The starting design is an 87-residue minibinder with a proline-rich N-terminal loop and two helices, all of which rest against the target, an addiction module antidote protein from Sutterella. Every structure and binding outcome here comes from prediction, and none has been measured at the bench.

Target sequence: MTSAHADDSAISLPLDAPLLPREEALLKQINSALRIGALDKAIELLGELLKGRGITRLASKTGLNRSHLYRALHIGGNPSLDSVMRLCEEMNLVIRVVPKT

Starting design: NPPPPPYNIPSPGPNAEAQYRDNIEFYRRVIRALEEELREAERAARRGSRAGRRRAEILREDLEAIRQDLPQYQREFLRFLRERRNQ

This is the structural model for those sequences.
């Protein structure tokens, strides 16, 4: 065993901590949905990723209000690009536009 | 600067009352969804899931916050109605 700190340390992960395996899977699904233009699905999955780190902490760090985040991140939401970029920044994520291959 | 309010106060106008009522219903929908997710996470935590424990802790914090937002918003709505009546 290489760590003396038990499971409870994982409960309070920083917003910008490395993604857990489940979160990495969500990120891949988000990117797949975006590639094919399934925007409602991409927003739903993004909401799941961000809710997994805590909407209250994200609101505090970004200066966005909680009700705005909940409306933006539910299925059928329409978050602004600015909001998405600010939320991703808090989780050490970046949005890139790349040519299709 | 002070933190932003946790909710949006409708712009003055003929639609303000309807916006308040819509936002209150939305709060109730979110609370019910978070409660359902929390029950699921708590069941997983009772089975020994570390991920379930973590998820439940986050959901409890978020649920507590939005449960405090709703009555504060309802008080703003009552204030709006009271001020409209006094005009």
């Amino acid at each position: 065993m290489t760590s003396a700190h038990a499971d409870d340390s994982a409960i309070s992960l920083p917003l910008d901590a490395p993604l857990l395996p489940r979160e990495e899977a969500l990120l891949k699904q988000i990117n797949s949905a975006l590639r094919i233009g399934a925007l409602d699905k991409a927003i739903e999955l993004l909401g799941e990723l961000l809710k997994g780190r805590g909407i209250t902490r994200l609101a505090s760090k970004t200066g966005l209000n909680r009700s705005h985040l909940y409306r933006a991140l539910h299925i059928g939401g329409n978050p602004s690009l600015d909001s998405v970029m600010r939320l991703c920044e808090e989780m050490n994520l970046v949005i890139r536009v790349v040519p299709k291959t | 600067n002070p933190p932003p309010p946790p909710y949006n106060i409708p712009s003055p106008g003929p639609n303000a009352e309807a916006q308040y009522r819509d936002n209150i219903e939305f709060y109730r929908r979110v609370i019910r969804a978070l409660e359902e997710e929390l029950r699921e996470a708590e069941r997983a935590a009772r089975r020994g899931s570390r991920a379930g424990r973590r998820r439940a802790e986050i959901l409890r914090e978020d649920l507590e916050a939005i449960r405090q937002d709703l009555p504060q918003y309802q008080r703003e709505f009552l204030r709006f109605l009271r001020e409209r009546r006094n005009q």

The binder's loop runs past the target's Gly63, Asn65 and Ser67. Helix 1 sets Phe26, Val30 and Leu34 against target Tyr70, while its Asp22 and Asn23 engage target Arg71. Helix 2 stretches from the target's Ile11 and Leu13, across its Gly54 to Thr56 segment, to its Arg66. Each trial is compared with the best design so far, which I'll call the baseline.

The first trial sets Arg53Glu/Glu61Arg against the starting design, and its predicted binding is far inferior. Binder Arg53 has no stable contact to lose, and Glu61 only grazes the target's Thr56 and Arg57. The variant has no reliable docking arrangement. A new arginine beside the target's Arg57 could be repulsive, but with two charges reversed together, I can't assign the damage to either.

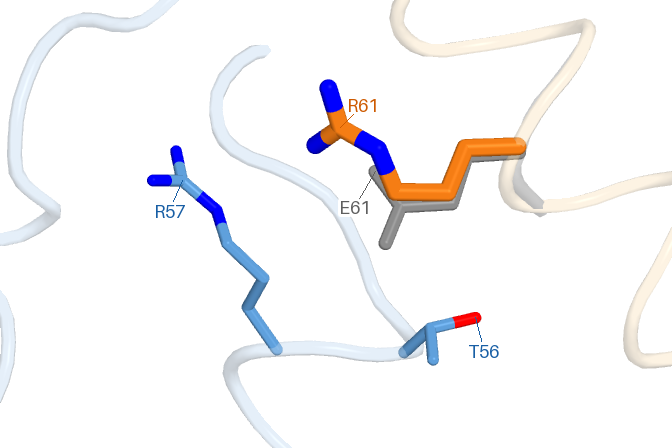
Glu61Arg laid onto the earlier pose near target Thr56 and Arg57, with the old side chain gray, the new one orange and target residues blue. Dashes in these pictures mark polar contacts in a single prediction; only those that persist from model to model count as bonds in the text.

Consider Asp69Glu, which is predicted to weaken binding greatly. Binder Asp69 forms a salt bridge with target Arg66, and with glutamate the complex no longer settles into a dependable pose. The charge is unchanged, so the likely problem is geometry: one more methylene shifts the carboxylate and adds flexibility. The baseline keeps aspartate.

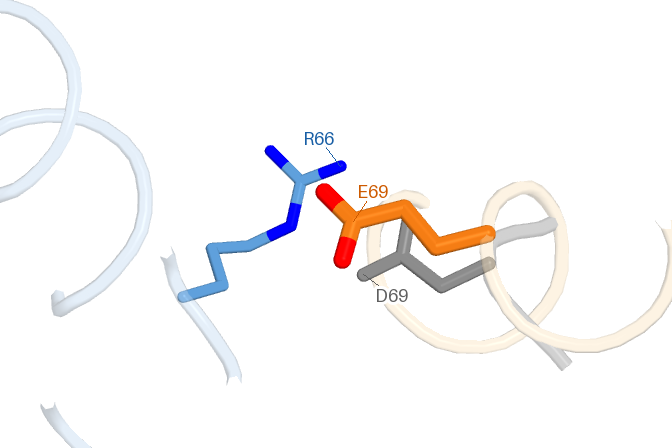
Asp69Glu laid onto the earlier pose beside target Arg66.

For Arg54His, the computed binding outlook is negative. Binder Arg54 lies against the target's Ile11 and Leu13, presumably using the hydrocarbon part of its side chain. The histidine variant can't be placed with confidence. My reading is that a rigid, polar ring fits this greasy patch less well than arginine's flexible stem.

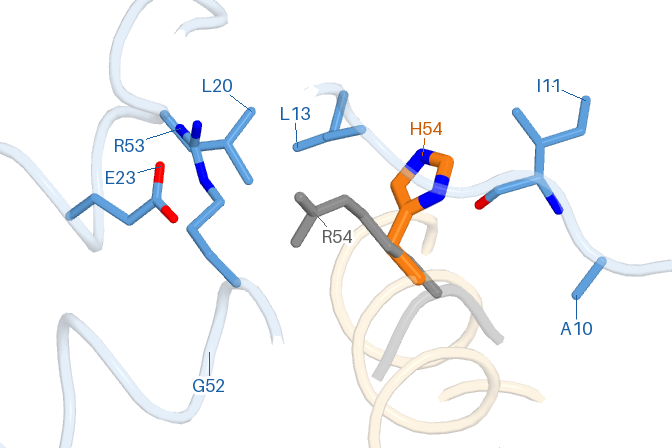
Arg54His with target residues including Ile11, Leu13 and Arg53.

Val30Ala has an unfavorable predicted effect on binding. Binder Val30 leans on the ring of target Tyr70, and the variant's placement is uncertain. Alanine favors helices, but its lone methyl group probably falls short of the ring and leaves a gap. Valine stays.

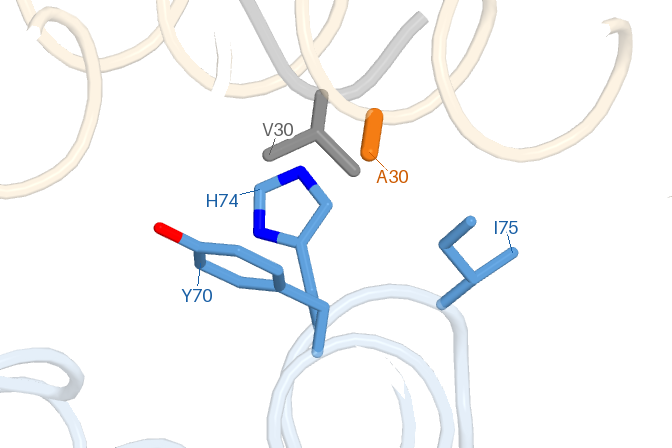
Val30Ala with target Tyr70, His74 and Ile75.

Measured against the baseline in the model, Asp62Leu binds far more poorly. Binder Asp62 nestles against the target's Gly54 and Ile55, hydrogen bonding to the backbone of Ile55 and Thr56 and to the Thr56 side chain. A carboxylate is well suited to exposed backbone NH groups, whereas leucine would cover them without satisfying them. That plausibly explains why no convincing complex emerges.

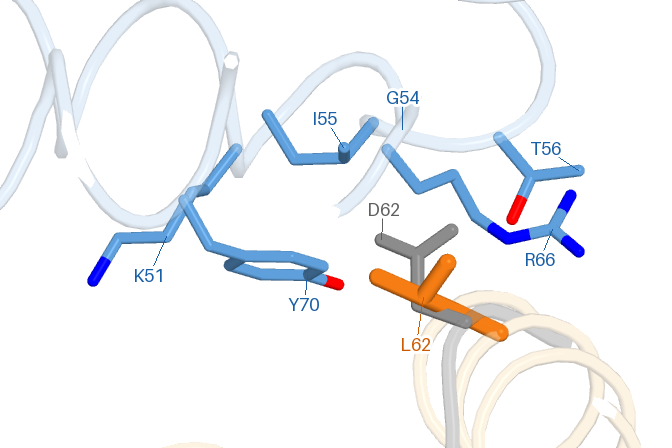
Asp62Leu laid onto the earlier pose, with target residues including Gly54, Ile55 and Thr56.

Take Tyr7Gln/Val30Met, which is expected to worsen binding sharply. In the baseline, binder Tyr7 just brushes target Asn65 and Ser67, while Val30 meets target Tyr70. The variant has no trustworthy pose. Methionine may be too long for valine's space, which would suggest a narrow size preference given the alanine result, but the lost tyrosine could matter too.

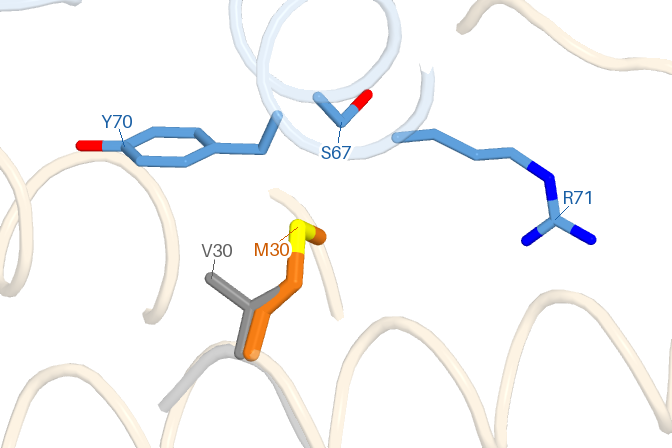
Val30Met with target Ser67, Tyr70 and Arg71.

The predicted outlook for Pro4Tyr/Asn8Glu is strongly negative. Both mutations fall in the binder's loop, where Pro4 touches target Gly63 and Asn8 hydrogen bonds to target Asn65. Removing proline loosens a backbone, and glutamate lacks asparagine's side-chain donor. Either could be responsible, and the variant's docking is too uncertain to say more.

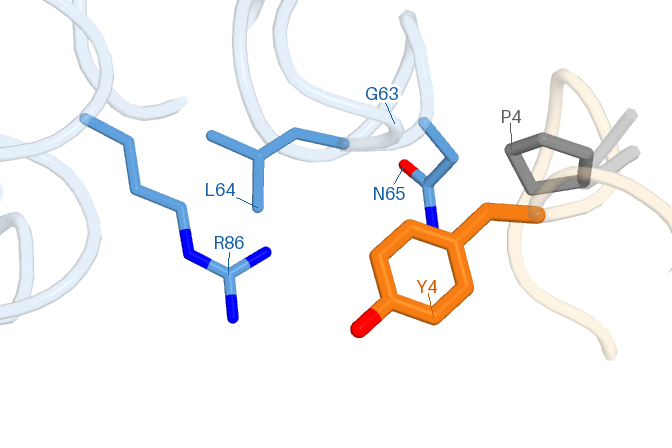
Pro4Tyr with target Gly63, Leu64, Asn65 and Arg86.

Glu57Arg comes out as very unfavorable for predicted binding. Binder Glu57, in helix 2, makes only glancing contact with the target's Ile11 and Ser12, yet the arginine variant finds no well-defined position. Such light contacts don't explain so large a loss. The starting design remains the baseline.

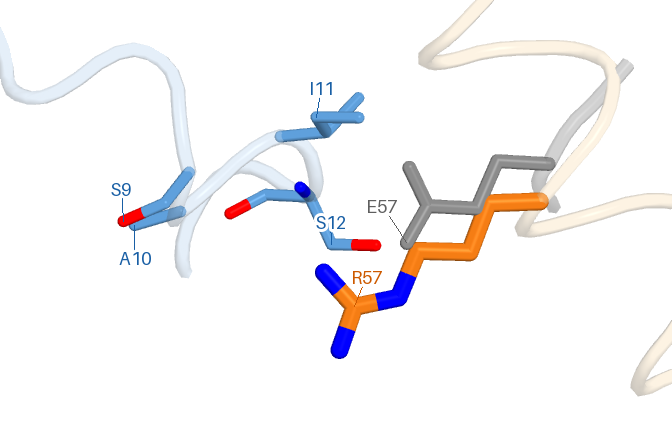
Glu57Arg with target Ser9, Ala10, Ile11 and Ser12.

When Glu57Arg/Ala65Gly is compared with the baseline, its predicted binding is superior. Binder Arg57 hardly reaches target Ser12. At binder position 65, alanine's side-on contact with target Arg66 gives way to a hydrogen bond from the glycine backbone to that arginine. Binder Tyr7 also settles against target Asn65 and His68, hydrogen bonding to the histidine. Meanwhile, the backbone hydrogen bond from binder Pro6 to target Ser67 disappears, as does the salt bridge from binder Asp22 to target Arg71.

Since Glu57Arg alone does badly, the comparison points to Ala65Gly. Glycine usually costs helix stability, but removing the methyl may let the target's arginine approach the backbone. Both mutations enter the baseline.

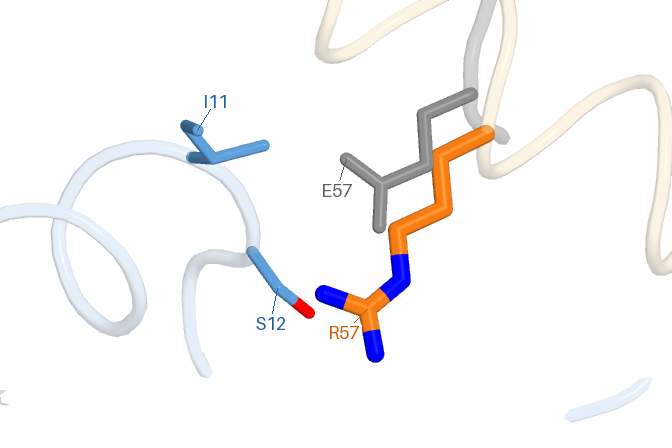
Glu57Arg with target Ile11 and Ser12.

Next consider Pro4Val/Phe26Gln, which the prediction has binding much more weakly. Binder Pro4 has no lasting contact in this baseline, whereas Phe26 sits among the target's Tyr70, Arg71 and His74. The variant yields no credible pose. I suspect the loss of the aromatic face, which glutamine can't replace, though this pair doesn't isolate it.

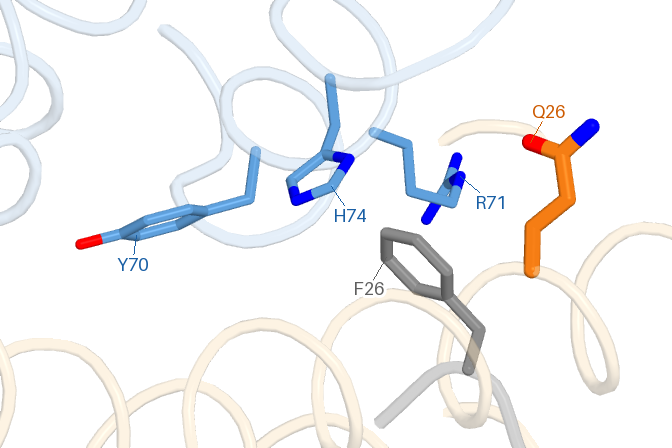
Phe26Gln with target Tyr70, Arg71 and His74.

With Arg54Val, the modelled binding outlook is positive. Binder Val54 touches the same target Ile11 and Leu13 as arginine does. In addition, binder Arg53 now meets target Ile11, and the salt bridge from binder Asp22 to target Arg71 returns. Taken with the histidine trial, this suggests the patch prefers compact hydrocarbon, which valine supplies without a charge or polar ring. This variant becomes the baseline.

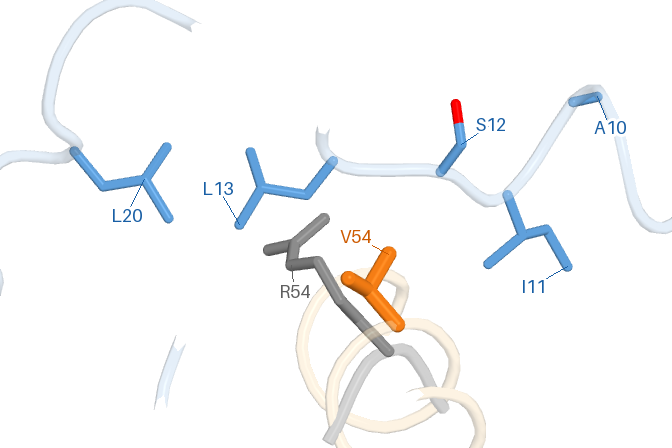
Arg54Val with target residues including Ile11, Leu13 and Leu20.

The computed effect of Arg55Gln/Glu61Asp on binding is strongly unfavorable. Binder position 55 skims the target's Lys51 and Gly52 both before and after. Shortening binder Glu61 reduces its contact with target Thr56 to a light touch, while binder Leu34 gains contact with target Tyr70. These modest shifts don't account for the size of the drop, and neither mutation is kept.

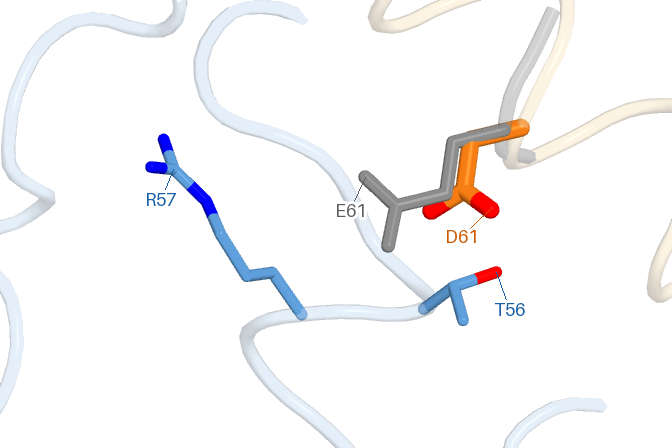
Glu61Asp with target Thr56 and Arg57.

Set against the same baseline, Arg57Glu/Glu61Asp is predicted to bind better. Binder Arg57 has been hydrogen bonding to the backbone of target Ile11. The restored glutamate instead lies against Ile11 and hydrogen bonds to both the backbone and side chain of target Ser12. Binder Asp61 touches target Ile11 as well as Thr56, and binder Ile58 also reaches Ile11. In exchange, the binder's Arg53 and Val54 leave Ile11, and its Asp62 loses the hydrogen bond to the Thr56 side chain.

The target's loop appears to be held further along helix 2, with a carboxylate well matched to serine's donors. Glu61Asp has now appeared in both a loss and a gain, so I credit the pair, and both mutations carry forward.

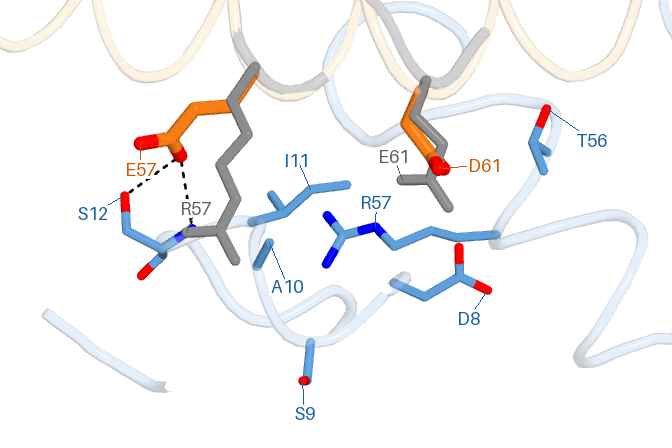
Arg57Glu and Glu61Asp with target residues including Ile11, Ser12, Thr56 and Arg57.

Now take Phe26Arg, which is expected to impair binding severely. It removes the binder ring that sits among target Tyr70, Arg71 and His74, and no reliable complex results. Arginine also brings positive charge close to the target's Arg71. As glutamine likewise appears in a much weaker variant, the simplest inference is that this site wants a broad nonpolar face.

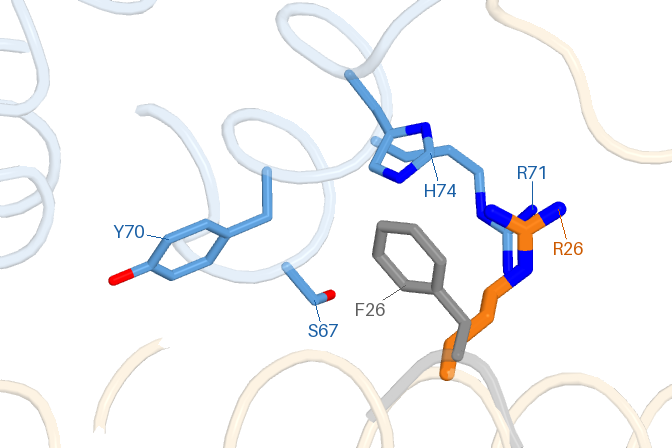
Phe26Arg laid onto the earlier pose, with target Ser67, Tyr70, Arg71 and His74.

For Asp22Glu/Gln72Gly, the predicted outlook is about neutral. Binder Asp22's salt bridge with target Arg71 dwindles to a marginal contact with glutamate, and binder position 72 has no consistent target contact either way. That bridge seems dispensable, which fits its absence from an earlier improved design. The baseline is unchanged.

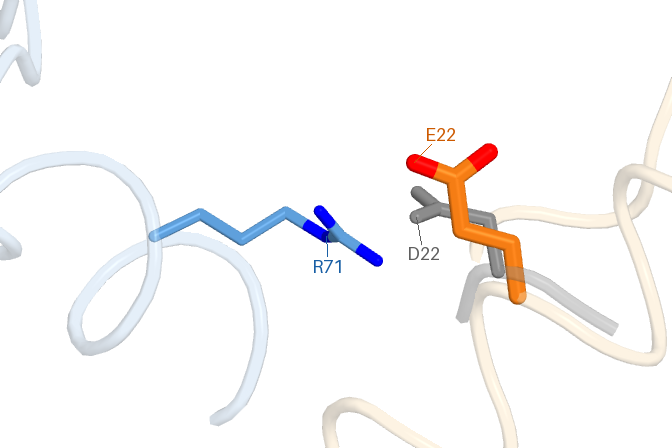
Asp22Glu with target Arg71.

Asp61Glu/Gln68Arg registers as unfavorable for modelled binding. Binder Glu61 keeps contact with target Ile11 and Thr56 and adds a backbone hydrogen bond with the threonine. However, binder Gln68, previously clear of the target, becomes an arginine near target Arg66, and binder Arg29 ends up near target Arg71. Binder Tyr7 loses its contact with target Asn65 and its hydrogen bond to His68. Repulsion and a looser loop may outweigh the gains, which also include hydrogen bonds from binder Arg55 to the target's Lys51 backbone and from binder Asp62 to target Thr56.

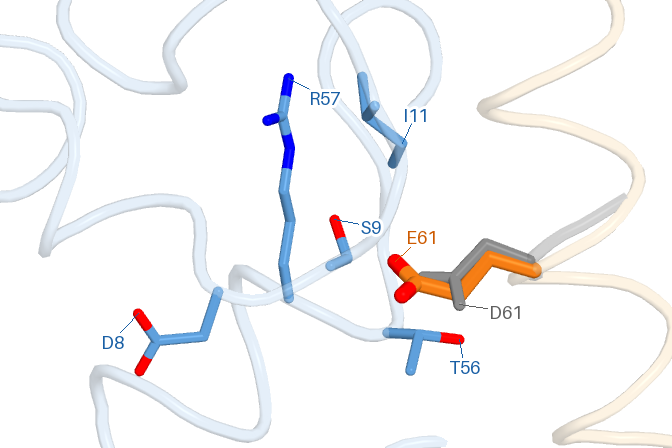
Asp61Glu with target residues including Ile11, Thr56 and Arg57.

Compared with the baseline, Tyr7Met/Leu34Phe has inferior predicted binding. Binder Tyr7 rests on target Asn65 and His68 and hydrogen bonds to the latter, while methionine merely grazes target Asn65 and Ser67. Binder position 34 trades a faint contact with target Tyr70 for a firmer one with target Lys51. The extra hydrogen bonds from binder Arg55 and Asp62 appear again, still without a net benefit. Losing tyrosine's ring and hydroxyl is a plausible cause, although Phe34 may contribute.

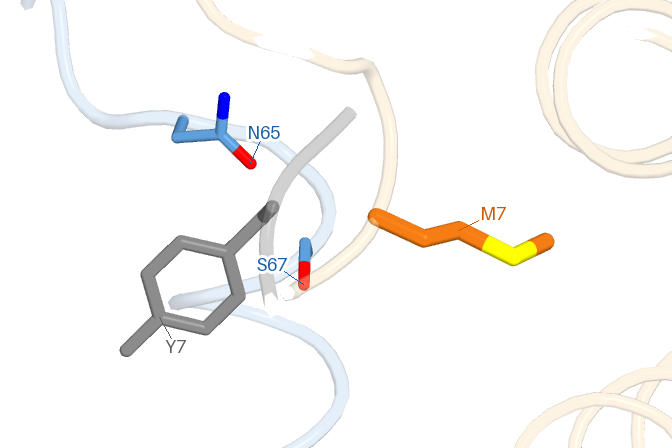
Tyr7Met with target Asn65 and Ser67, the old binder laid onto the new pose.

Consider Asn23Trp/Asp61Gln, which is predicted to make binding much worse. Binder Asn23 hydrogen bonds to target Arg71, whereas tryptophan only lies against it. Binder Gln61 still touches target Ile11 and Thr56 but carries no charge. Binder Asp62 gains hydrogen bonds to target Thr56 and Tyr70, and binder Asp69 gains one to target Ser67, while binder Tyr7 loses its bond to target His68. The bulky ring may be shifting the binder, but the contacts don't fully explain the drop or separate the two mutations.

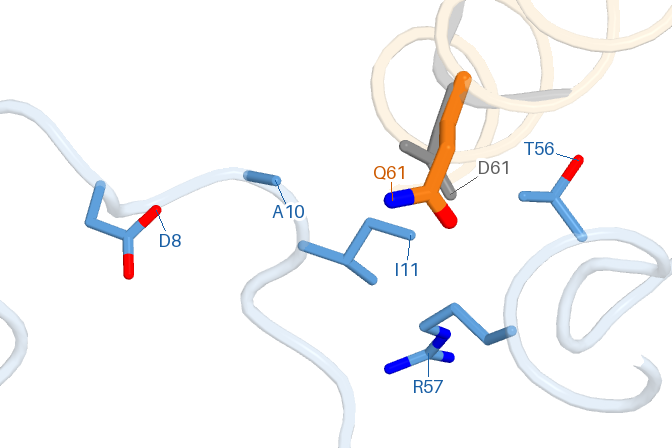
Asp61Gln with target residues including Ile11, Thr56 and Arg57.

The best design overall is therefore the baseline reached with Arg57Glu/Glu61Asp. Because position 57 returns to its original glutamate, the net change is Arg54Val/Glu61Asp/Ala65Gly. Its predicted binding is far better than the starting design's, and its interface is modelled with confidence.

Final design: NPPPPPYNIPSPGPNAEAQYRDNIEFYRRVIRALEEELREAERAARRGSRAGRVRAEILRDDLEGIRQDLPQYQREFLRFLRERRNQ

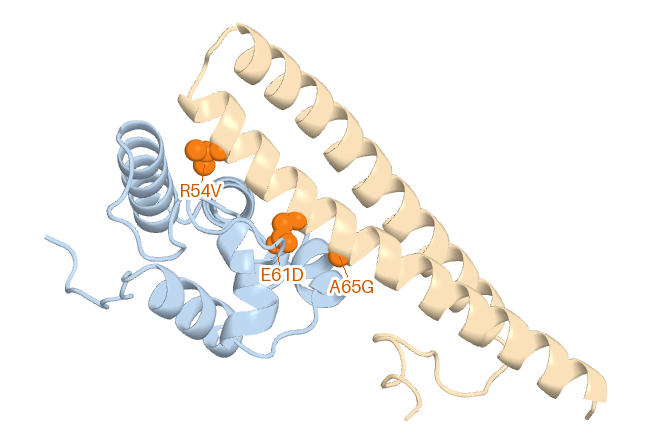
The whole final complex, with the target pale blue, the binder pale orange and the side chains that differ from the start as orange spheres.

So what does this target want? On binder helix 2, the predictions favor short acidic side chains at 62, facing the target's Ile55 and Thr56 backbone, and at 69, paired with target Arg66. Glycine at 65 gives that same arginine access to the backbone. Toward the target's N-terminal loop, they favor a compact hydrophobe at binder 54 for target Leu13, and Glu57 together with Asp61 around target Ile11, Ser12 and Thr56, though that pair's benefit isn't separated.

Around target Tyr70, they favor the binder's aromatic Phe26 and a valine-sized residue at 30. Binder Ile58 and Ile66 add nonpolar contact but are untested. Binder Tyr7 against target His68 and Asn23 against target Arg71 look worth keeping, on evidence from paired mutations only, while the Asp22 salt bridge seems less important.

The predictions argue against lengthening binder Asp69, making Asp62 hydrophobic, shrinking Val30, or putting histidine at 54 or a polar or charged residue at 26. Be wary, too, of adding positive charge near the target's Arg57, Arg66 and Arg71. Extra hydrogen bonds alone are a poor guide, since several variants gain them and are still predicted to bind worse.